# Mutating a minibinder against a DsbE family protein

The target is a DsbE family thiol:disulfide interchange protein from a Gammaproteobacteria bacterium: MLPSIQELVDLNGDFIDEMSLSNGKVLLNVWASWCITCLVEHPFLSKLSKGEDLIIIGINYKDDLSKAKNYLDENGDPYKFSIFDYKGNFALKLGVTGAPETFLVIDGKIVKHRIGEINQKVWNDEFKVFF

The starting binder has 86 residues: SESEEKERKLLERLRRVIRAGPNSEFVMRFLRNIYSMLEDGTFDEYAEQYNENFKEDGLDLKDPEDREIIKSALKEVIDEYEEANQ

Modelled complex:
């Protein structure tokens, strides 16, 4: 079950639209600027973000704000936006234990939770069935 | 040995991030920064965050032996990259 996103902000300090997770297929991806394996999966996320039917929302996990912004500036931003989860409280409610982790949300319901790197093989084996 | 296996696993993962990562200049700066922090003792300010990276390999930055394994692996991949891109 999705935790409330009320009162959460993005990396710019703007409140997040609660309807962002309510309809359609959304990937929630837990990432941080300090995360080595997040760098490995980043090109695949960039590839997915260029597709027409999938929204990727970041959960910036226990990170420094300026380093998080620089990470996206230098590597590209595959996310529609990222939730700034500075203390990790939102991630904790999701059952996150680290980065990277990926959730598939369909019409407001979590249908898949992957711990670890997402790549083309993982997509084909574990996520493609939902599409 | 257990230590040799941990180092091998970490080396494989570091080589993969260099090969497959999004931006080689950013990746190398990222790895060099971790190495530099370990060398000059400033790592402790951010140790908890960076330690998350090494748990997957069975390594703990609080363990002096594991810390030396991590430093050695970082230096090896940095040196490999610099030689290959001369």
């Amino acid at each position: 079950m999705l935790p409330s996103i009320q009162e959460l902000v993005d990396l710019n300090g703007d409140f997040i639209d609660e309807m962002s997770l309510s309809n359609g297929k959304v990937l929630l991806n837990v990432w941080a600027s300090w995360c080595i394996t997040c760098l490995v999966e980043h090109p695949f996320l960039s590839k997915l973000s260029k597709g027409e039917d999938l929204i990727i929302i970041g959960i910036n996990y226990k990170d420094d704000l300026s380093k998080a912004k620089n990470y996206l500036d230098e590597n590209g931003d595959p996310y529609k936006f990222s939730i700034f989860d500075y203390k990790g409280n939102f991630a904790l409610k999701l059952g996150v234990t680290g980065a990277p982790e990926t959730f598939l949300v369909i019409d407001g319901k979590i249908v898949k939770h992957r711990i670890g790197e997402i790549n083309q093989k993982v997509w084909n084996d574990e996520f493609k069935v939902f599409f | 040995s257990e230590s040799e296996e941990k180092e091998r696993k970490l080396l494989e993962r570091l080589r993969r991030v260099i090969r497959a990562g999004p931006n080689s200049e950013f990746v190398m700066r990222f790895l060099r920064n971790i190495y530099s922090m370990l060398e000059d003792g400033t790592f402790d300010e951010y140790a908890e965050q960076y330690n998350e990276n090494f748990k997957e390999d069975g390594l703990d930055l609080k363990d002096p032996e594991d810390r030396e394994i991590i430093k050695s692996a970082l230096k090896e991949v940095i040196d490999e990259y610099e030689e290959a891109n001369q």

The target site runs from a loop carrying Trp34 and Cys35 into a helix bearing Ile36, Thr37, Leu39, Val40 and Pro43. Around this largely nonpolar patch lie target Lys62, Lys67, Tyr71, Glu74, Asn75 and Glu117.

All structures and outcomes here come from a computational prediction, and real binding may differ. Each round mutates the baseline, the best binder so far.

## Contacts along the binder's helices

Problem 1. Binder Val17, in helix 1, packs against target Ile36, Leu39 and Val40. Binder Arg29, in helix 2, forms a salt bridge with target Glu74. Could V17I with R29K cost the binder some grip?

Solution. Yes, the predicted grip loosens greatly, and no reliable pose emerges. Isoleucine may crowd the patch, or the shorter lysine may pair less well.

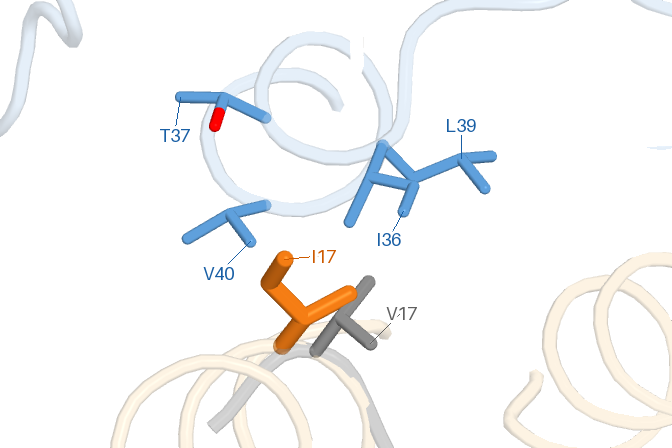
V17I laid onto the earlier pose, with the old side chain gray, the new one orange and target Ile36, Thr37, Leu39 and Val40 blue. In every panel, a dashed line is a polar contact in that particular model; the discussion ignores those that don't recur across predictions.

Problem 2. Binder Gln49, in helix 3, rests on target Trp34 and hydrogen-bonds to the target's Lys62 backbone. Predict which way Q49K shifts affinity.

Solution. Upward; predicted affinity rises, and Q49K joins the baseline. Lysine gives up the hydrogen bond but lies against both residues, which its long aliphatic stem may suit.

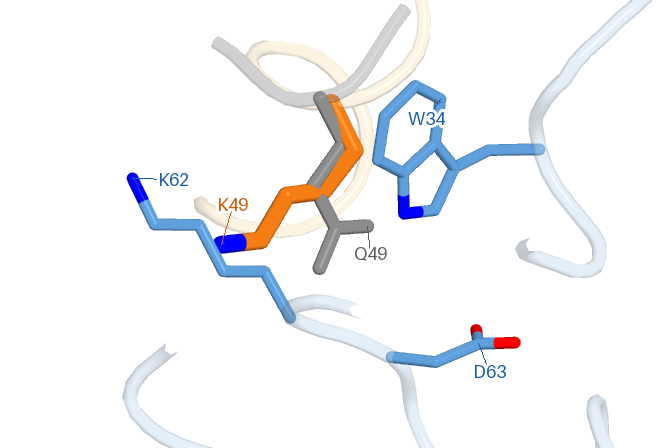
Q49K beside target Trp34, Lys62 and Asp63.

Problem 3. Binder Phe26, in helix 2, contacts target Leu39, Tyr71, Glu74 and Asn75. Binder Asn53, in helix 3, touches target Cys35 and Ile36 and hydrogen-bonds to the Trp34 and Ile36 backbone. Is F26Y with N53D likely to harm binding?

Solution. No, the pair is predicted to help, and both enter the baseline. Tyrosine keeps the same neighbours, while aspartate lies against target Trp34, Cys35 and Ile36, retaining the Ile36 bond. Binder Tyr46 and Lys49 gain bonds to the target backbone, and binder Arg13 moves from target Thr37 to Ile36. A negative charge may suit the start of the target helix, but neither mutation is tested alone.

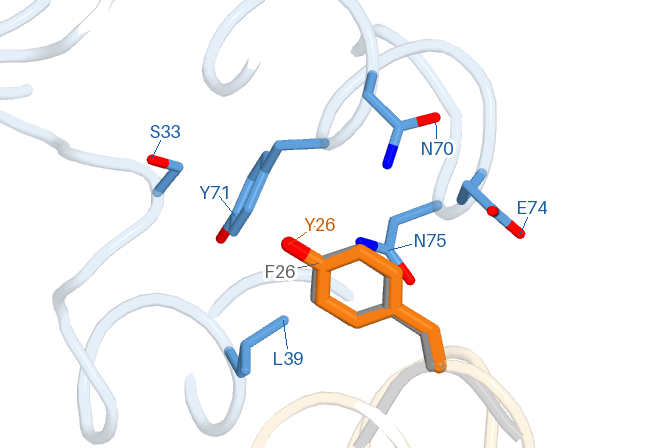
F26Y beside target Leu39, Tyr71, Glu74 and Asn75.

## Around target Trp34 and Ile36

Problem 4. Binder Arg13, in helix 1, now leans on target Ile36. Could R13F loosen the grip?

Solution. Yes, the modelled grip loosens. The ring touches target Ile36 and Thr37, while binder Tyr46 loses contacts. This position may prefer a flexible, charged side chain.

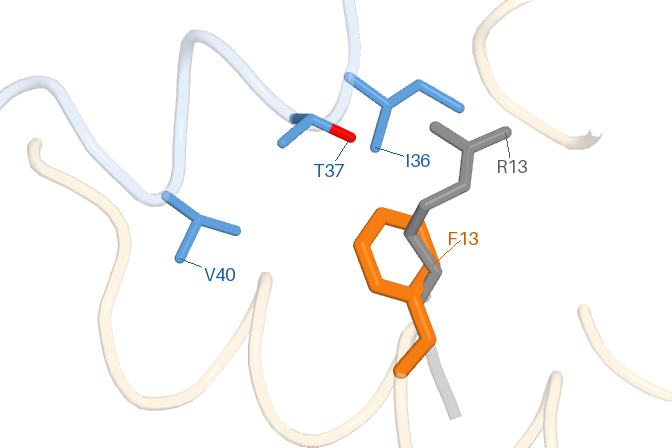
R13F beside target Ile36, Thr37 and Val40.

Problem 5. Binder Tyr46, in helix 3, hydrogen-bonds to target Ser33 and the Trp34 backbone, and touches Trp34, Asp64 and Lys67. Predict how Y46E shifts affinity.

Solution. In neither direction; predicted affinity is about the same, and the baseline keeps tyrosine. Glutamate trades those contacts for a salt bridge with target Lys67, which may compensate.

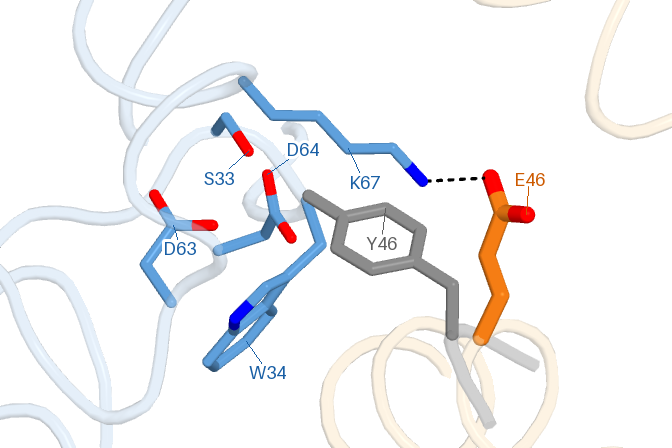
Y46E beside target Ser33, Trp34, Asp64 and Lys67.

Problem 6. Binder Arg13 touches target Ile36, and binder Phe30, in helix 2, covers target Trp34, Ile36 and Leu39. Is R13F with F30M likely to be harmful?

Solution. Yes, weaker binding is expected. Both positions keep their partners, and binder Asp53 gains bonds to target Thr37. However, binder Val17 leaves target Leu39 and binder Tyr46 loses its hydrogen bonds, suggesting a poorer overall fit.

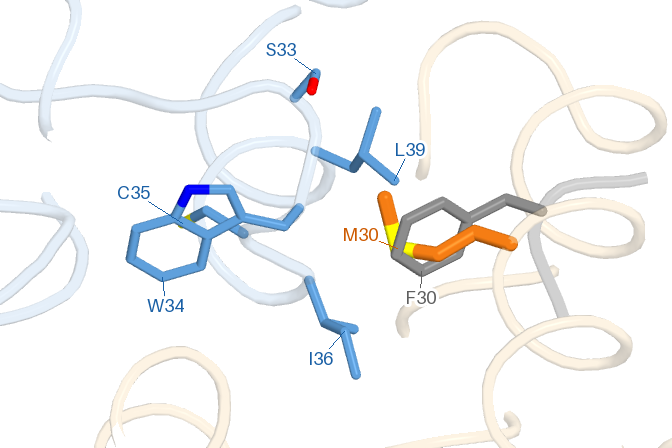
F30M beside target Trp34, Ile36 and Leu39.

Problem 7. Binder Arg13 meets target Ile36, and binder Arg29 pairs with target Glu74. Could R13Q with R29Q cost some grip?

Solution. Yes, the predicted grip loosens sharply. Binder Gln13 only grazes the target, and Gln29 finds no lasting partner. Losing the salt bridge is a plausible cause, though either mutation could contribute.

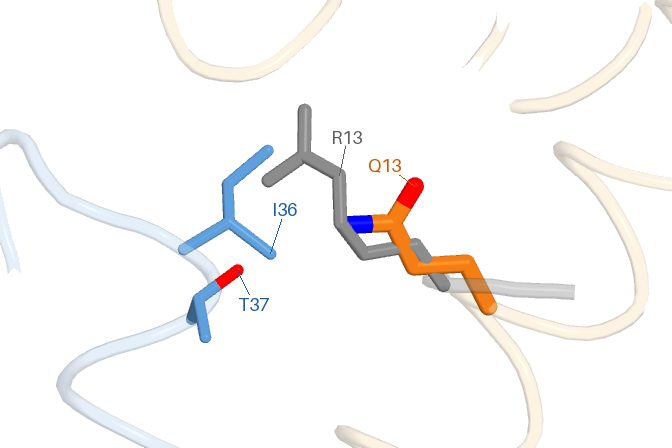
R13Q beside target Ile36 and Thr37.

Problem 8. Binder Ala20, in helix 1, brushes target Val40 and Pro43, while binder Phe54, in helix 3, brushes target Ile36. Predict how A20S with F54P shifts affinity.

Solution. Downward; computed affinity drops steeply. Serine just reaches target Pro43, proline holds no contact, and the pose shifts. Proline lacks a backbone NH and may distort helix 3, although its effect is not isolated.

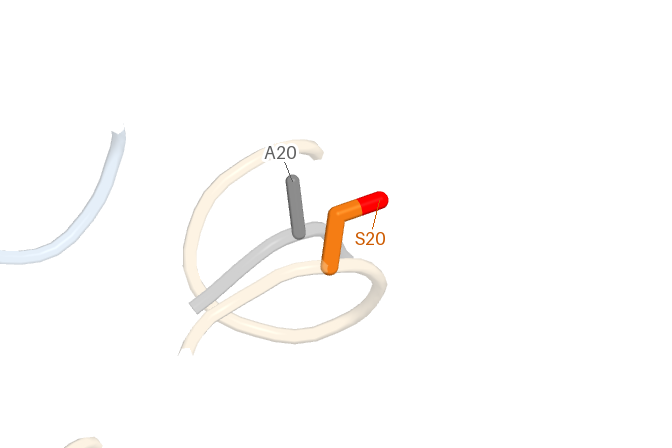
A20S, with no target residue near enough to draw.

## The binder's loop and helices 2 and 3

Problem 9. Binder Tyr26 sits among target Leu39, Tyr71, Glu74 and Asn75. Binder Lys49 meets target Trp34 and the Lys62 backbone. Is Y26F with K49Q likely to harm binding?

Solution. Yes, it is predicted to be harmful. Both positions keep their partners, so their own contacts do not explain the loss, though binder Tyr46 loses its hydrogen bonds. Round 2 suggests that removing lysine contributes.

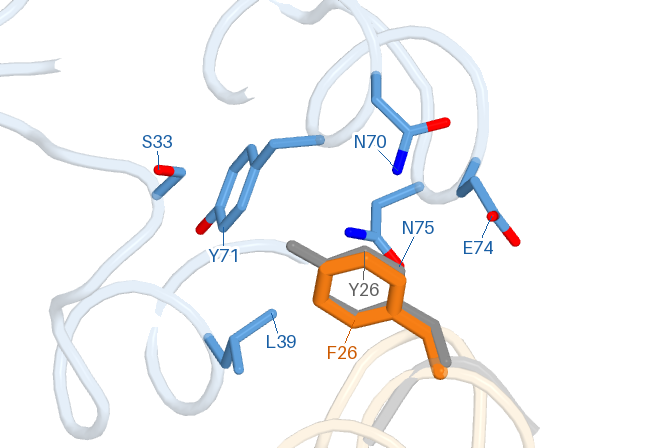
Y26F beside target Leu39, Tyr71, Glu74 and Asn75.

Problem 10. Binder Pro22, in the loop after helix 1, nestles against target Leu39, His42, Pro43 and Asn75. Could P22A weaken the hold?

Solution. Yes, the modelled hold weakens. Alanine only skims target Pro43 and Asn75, although binder Asn23 gains a bond to target Glu74. Proline's ring probably both fills this spot and stiffens the loop.

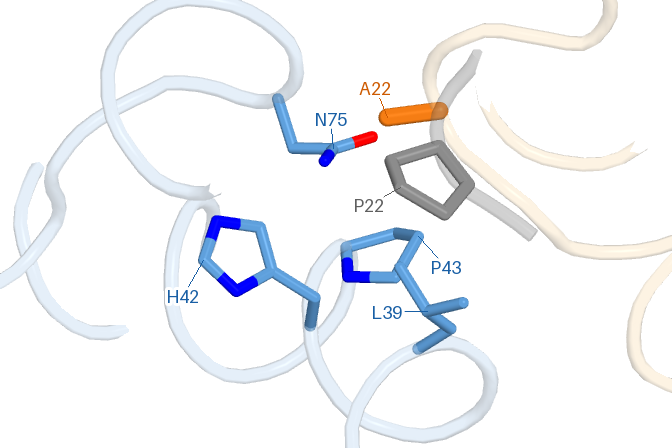
P22A beside target Leu39, His42, Pro43 and Asn75.

Problem 11. Binder Lys49 contacts target Trp34 and Lys62, and binder Asp53 lies along target Trp34, Cys35 and Ile36. Predict how K49Q with D53N shifts affinity.

Solution. Downward; expected affinity drops. Glutamine keeps lysine's partners, while asparagine bonds to the target's Trp34 and Ile36 backbone but packs only against Ile36. Binder Arg13 and Tyr46 also lose contacts. Reduced packing may outweigh asparagine's extra bond.

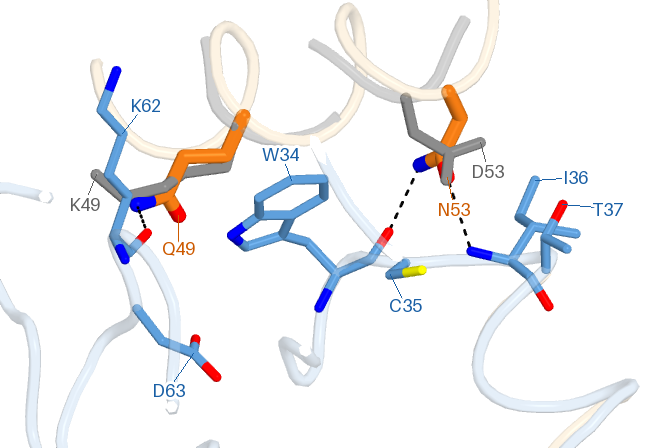
D53N and K49Q beside target Trp34, Cys35, Ile36 and Lys62.

Problem 12. Binder Pro22 touches target Leu39, His42, Pro43 and Asn75, and binder Lys49 meets target Trp34 and Lys62. Is P22L with K49E likely to be harmful?

Solution. Yes, the predicted harm is large. Leucine retains only target Pro43, and glutamate only target Trp34. Leucine may fit poorly where the compact ring sat, and the charge reversal may add to the cost.

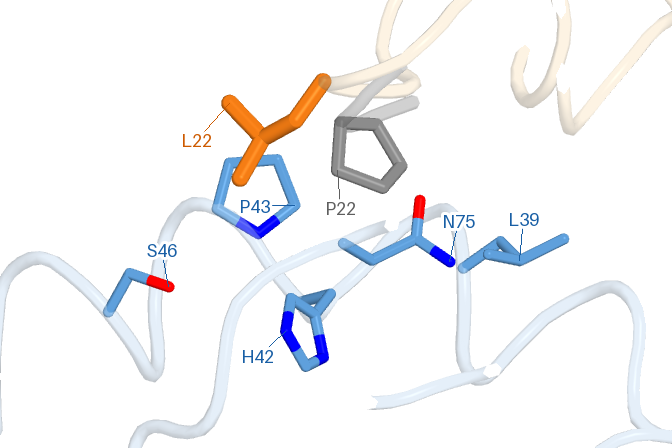
P22L beside target Leu39, His42, Pro43 and Asn75.

Problem 13. Binder Phe30 spans target Trp34, Ile36 and Leu39. Could F30M alone cost some grip?

Solution. Yes, the computed grip loosens. Methionine misses target Leu39 here, though it reaches it in round 6. Both variants fare worse, so a broad, rigid ring may matter beyond any single contact.

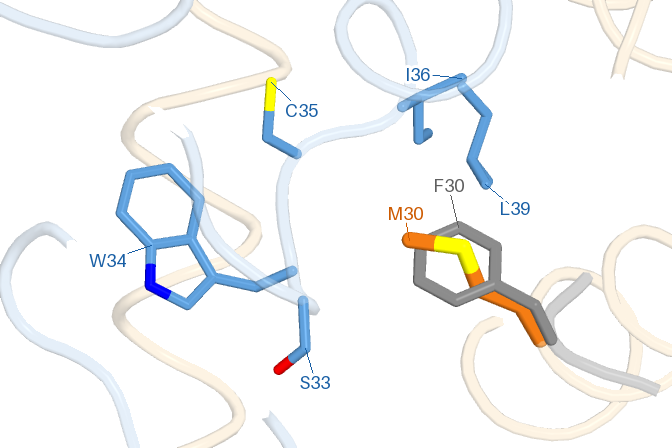
F30M beside target Trp34, Ile36 and Leu39.

Problem 14. Binder Tyr26 contacts target Leu39, Tyr71, Glu74 and Asn75, while binder Asp53 hugs target Trp34, Cys35 and Ile36. Predict how Y26D with D53E shifts affinity.

Solution. Downward; predicted affinity falls greatly, leaving no trustworthy pose. Y26D replaces a ring with a charge that target Glu74 may repel, and glutamate may be too long for binder position 53.

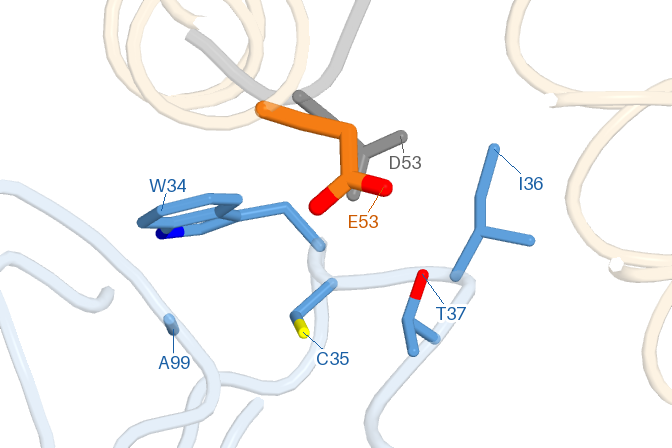
D53E beside target Trp34, Cys35, Ile36 and Thr37.

## Around target Thr37 and Leu39

Problem 15. Binder Glu56, in helix 3, hydrogen-bonds to target Thr37. Is E56K likely to harm binding?

Solution. Yes, binding is expected to weaken. Lysine bonds to the target's Ala99 backbone instead. Binder Glu52 gains a salt bridge with target Lys62 as binder Lys49 loses its bond there. Target Thr37 may favor an acceptor, which lysine's side chain cannot supply.

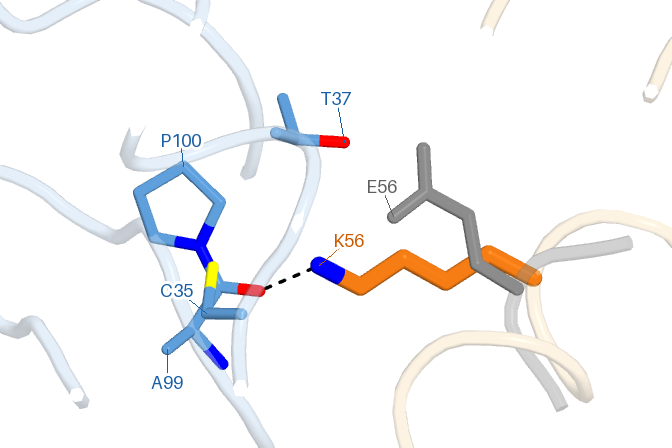
E56K beside target Cys35, Thr37, Ala99 and Pro100.

Problem 16. Binder Gly21, in the loop, lightly touches target Leu39 and Pro43. Could G21A loosen the grip?

Solution. Yes, the predicted grip loosens greatly. Alanine makes no stable contact, and binder Pro22 loses target Leu39, His42 and Asn75. Glycine probably permits a backbone turn that seats the proline.

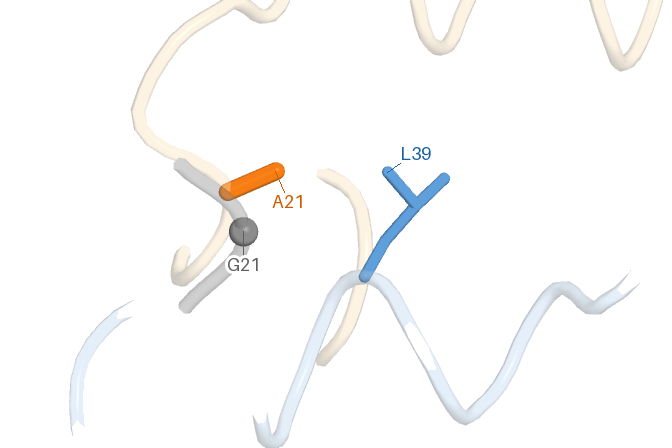
G21A beside target Leu39.

Problem 17. Binder Arg13 rests on target Ile36, and binder Phe30 on target Trp34, Ile36 and Leu39. Predict how R13N with F30W shifts affinity.

Solution. Downward; modelled affinity drops sharply, with no dependable pose to interpret. Tryptophan may be too bulky, asparagine too short, or both.

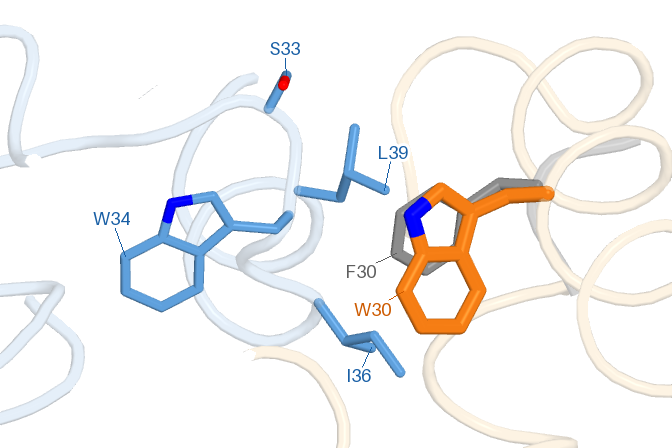
F30W beside target Ser33, Trp34, Ile36 and Leu39.

## The whole interface

The best design carries F26Y, Q49K and N53D and is predicted to bind far better than the start: SESEEKERKLLERLRRVIRAGPNSEYVMRFLRNIYSMLEDGTFDEYAEKYNEDFKEDGLDLKDPEDREIIKSALKEVIDEYEEANQ

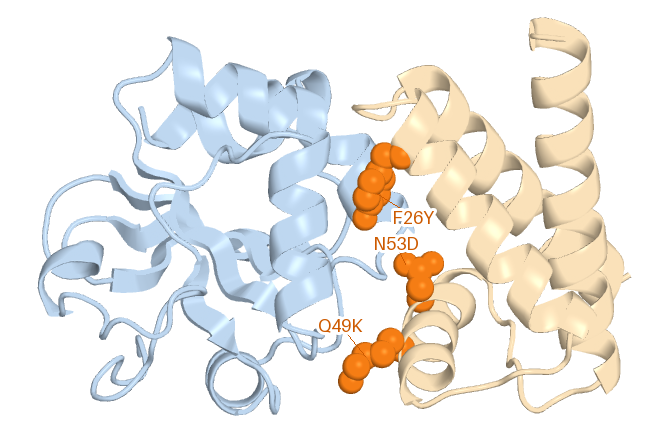
The final complex, with the target pale blue, the binder pale orange and side chains that differ from the start as orange spheres.

The predictions favor close nonpolar cover of target Trp34, Ile36 and Leu39, supplied by binder Val17, Phe30, Tyr50 and an aromatic ring at position 26. In the binder's loop, they favor Gly21 followed by Pro22. Along helix 3, they favor Lys49 against target Trp34 and an acceptor, binder Glu56, for target Thr37. Binder Tyr26 and Asp53 are supported as a pair, and position 46 accepts tyrosine or glutamate.

The best design also keeps binder Arg13 on target Ile36, and salt bridges from binder Arg16 and Arg29 to target Glu117 and Glu74, though neither bridge is tested alone. The predictions argue against replacing the loop's glycine or proline, exchanging binder Arg13 or Phe30, or reversing the charge of Glu56. On the weaker evidence of paired mutations, they also discourage an acid at binder position 26 and a proline within helix 3.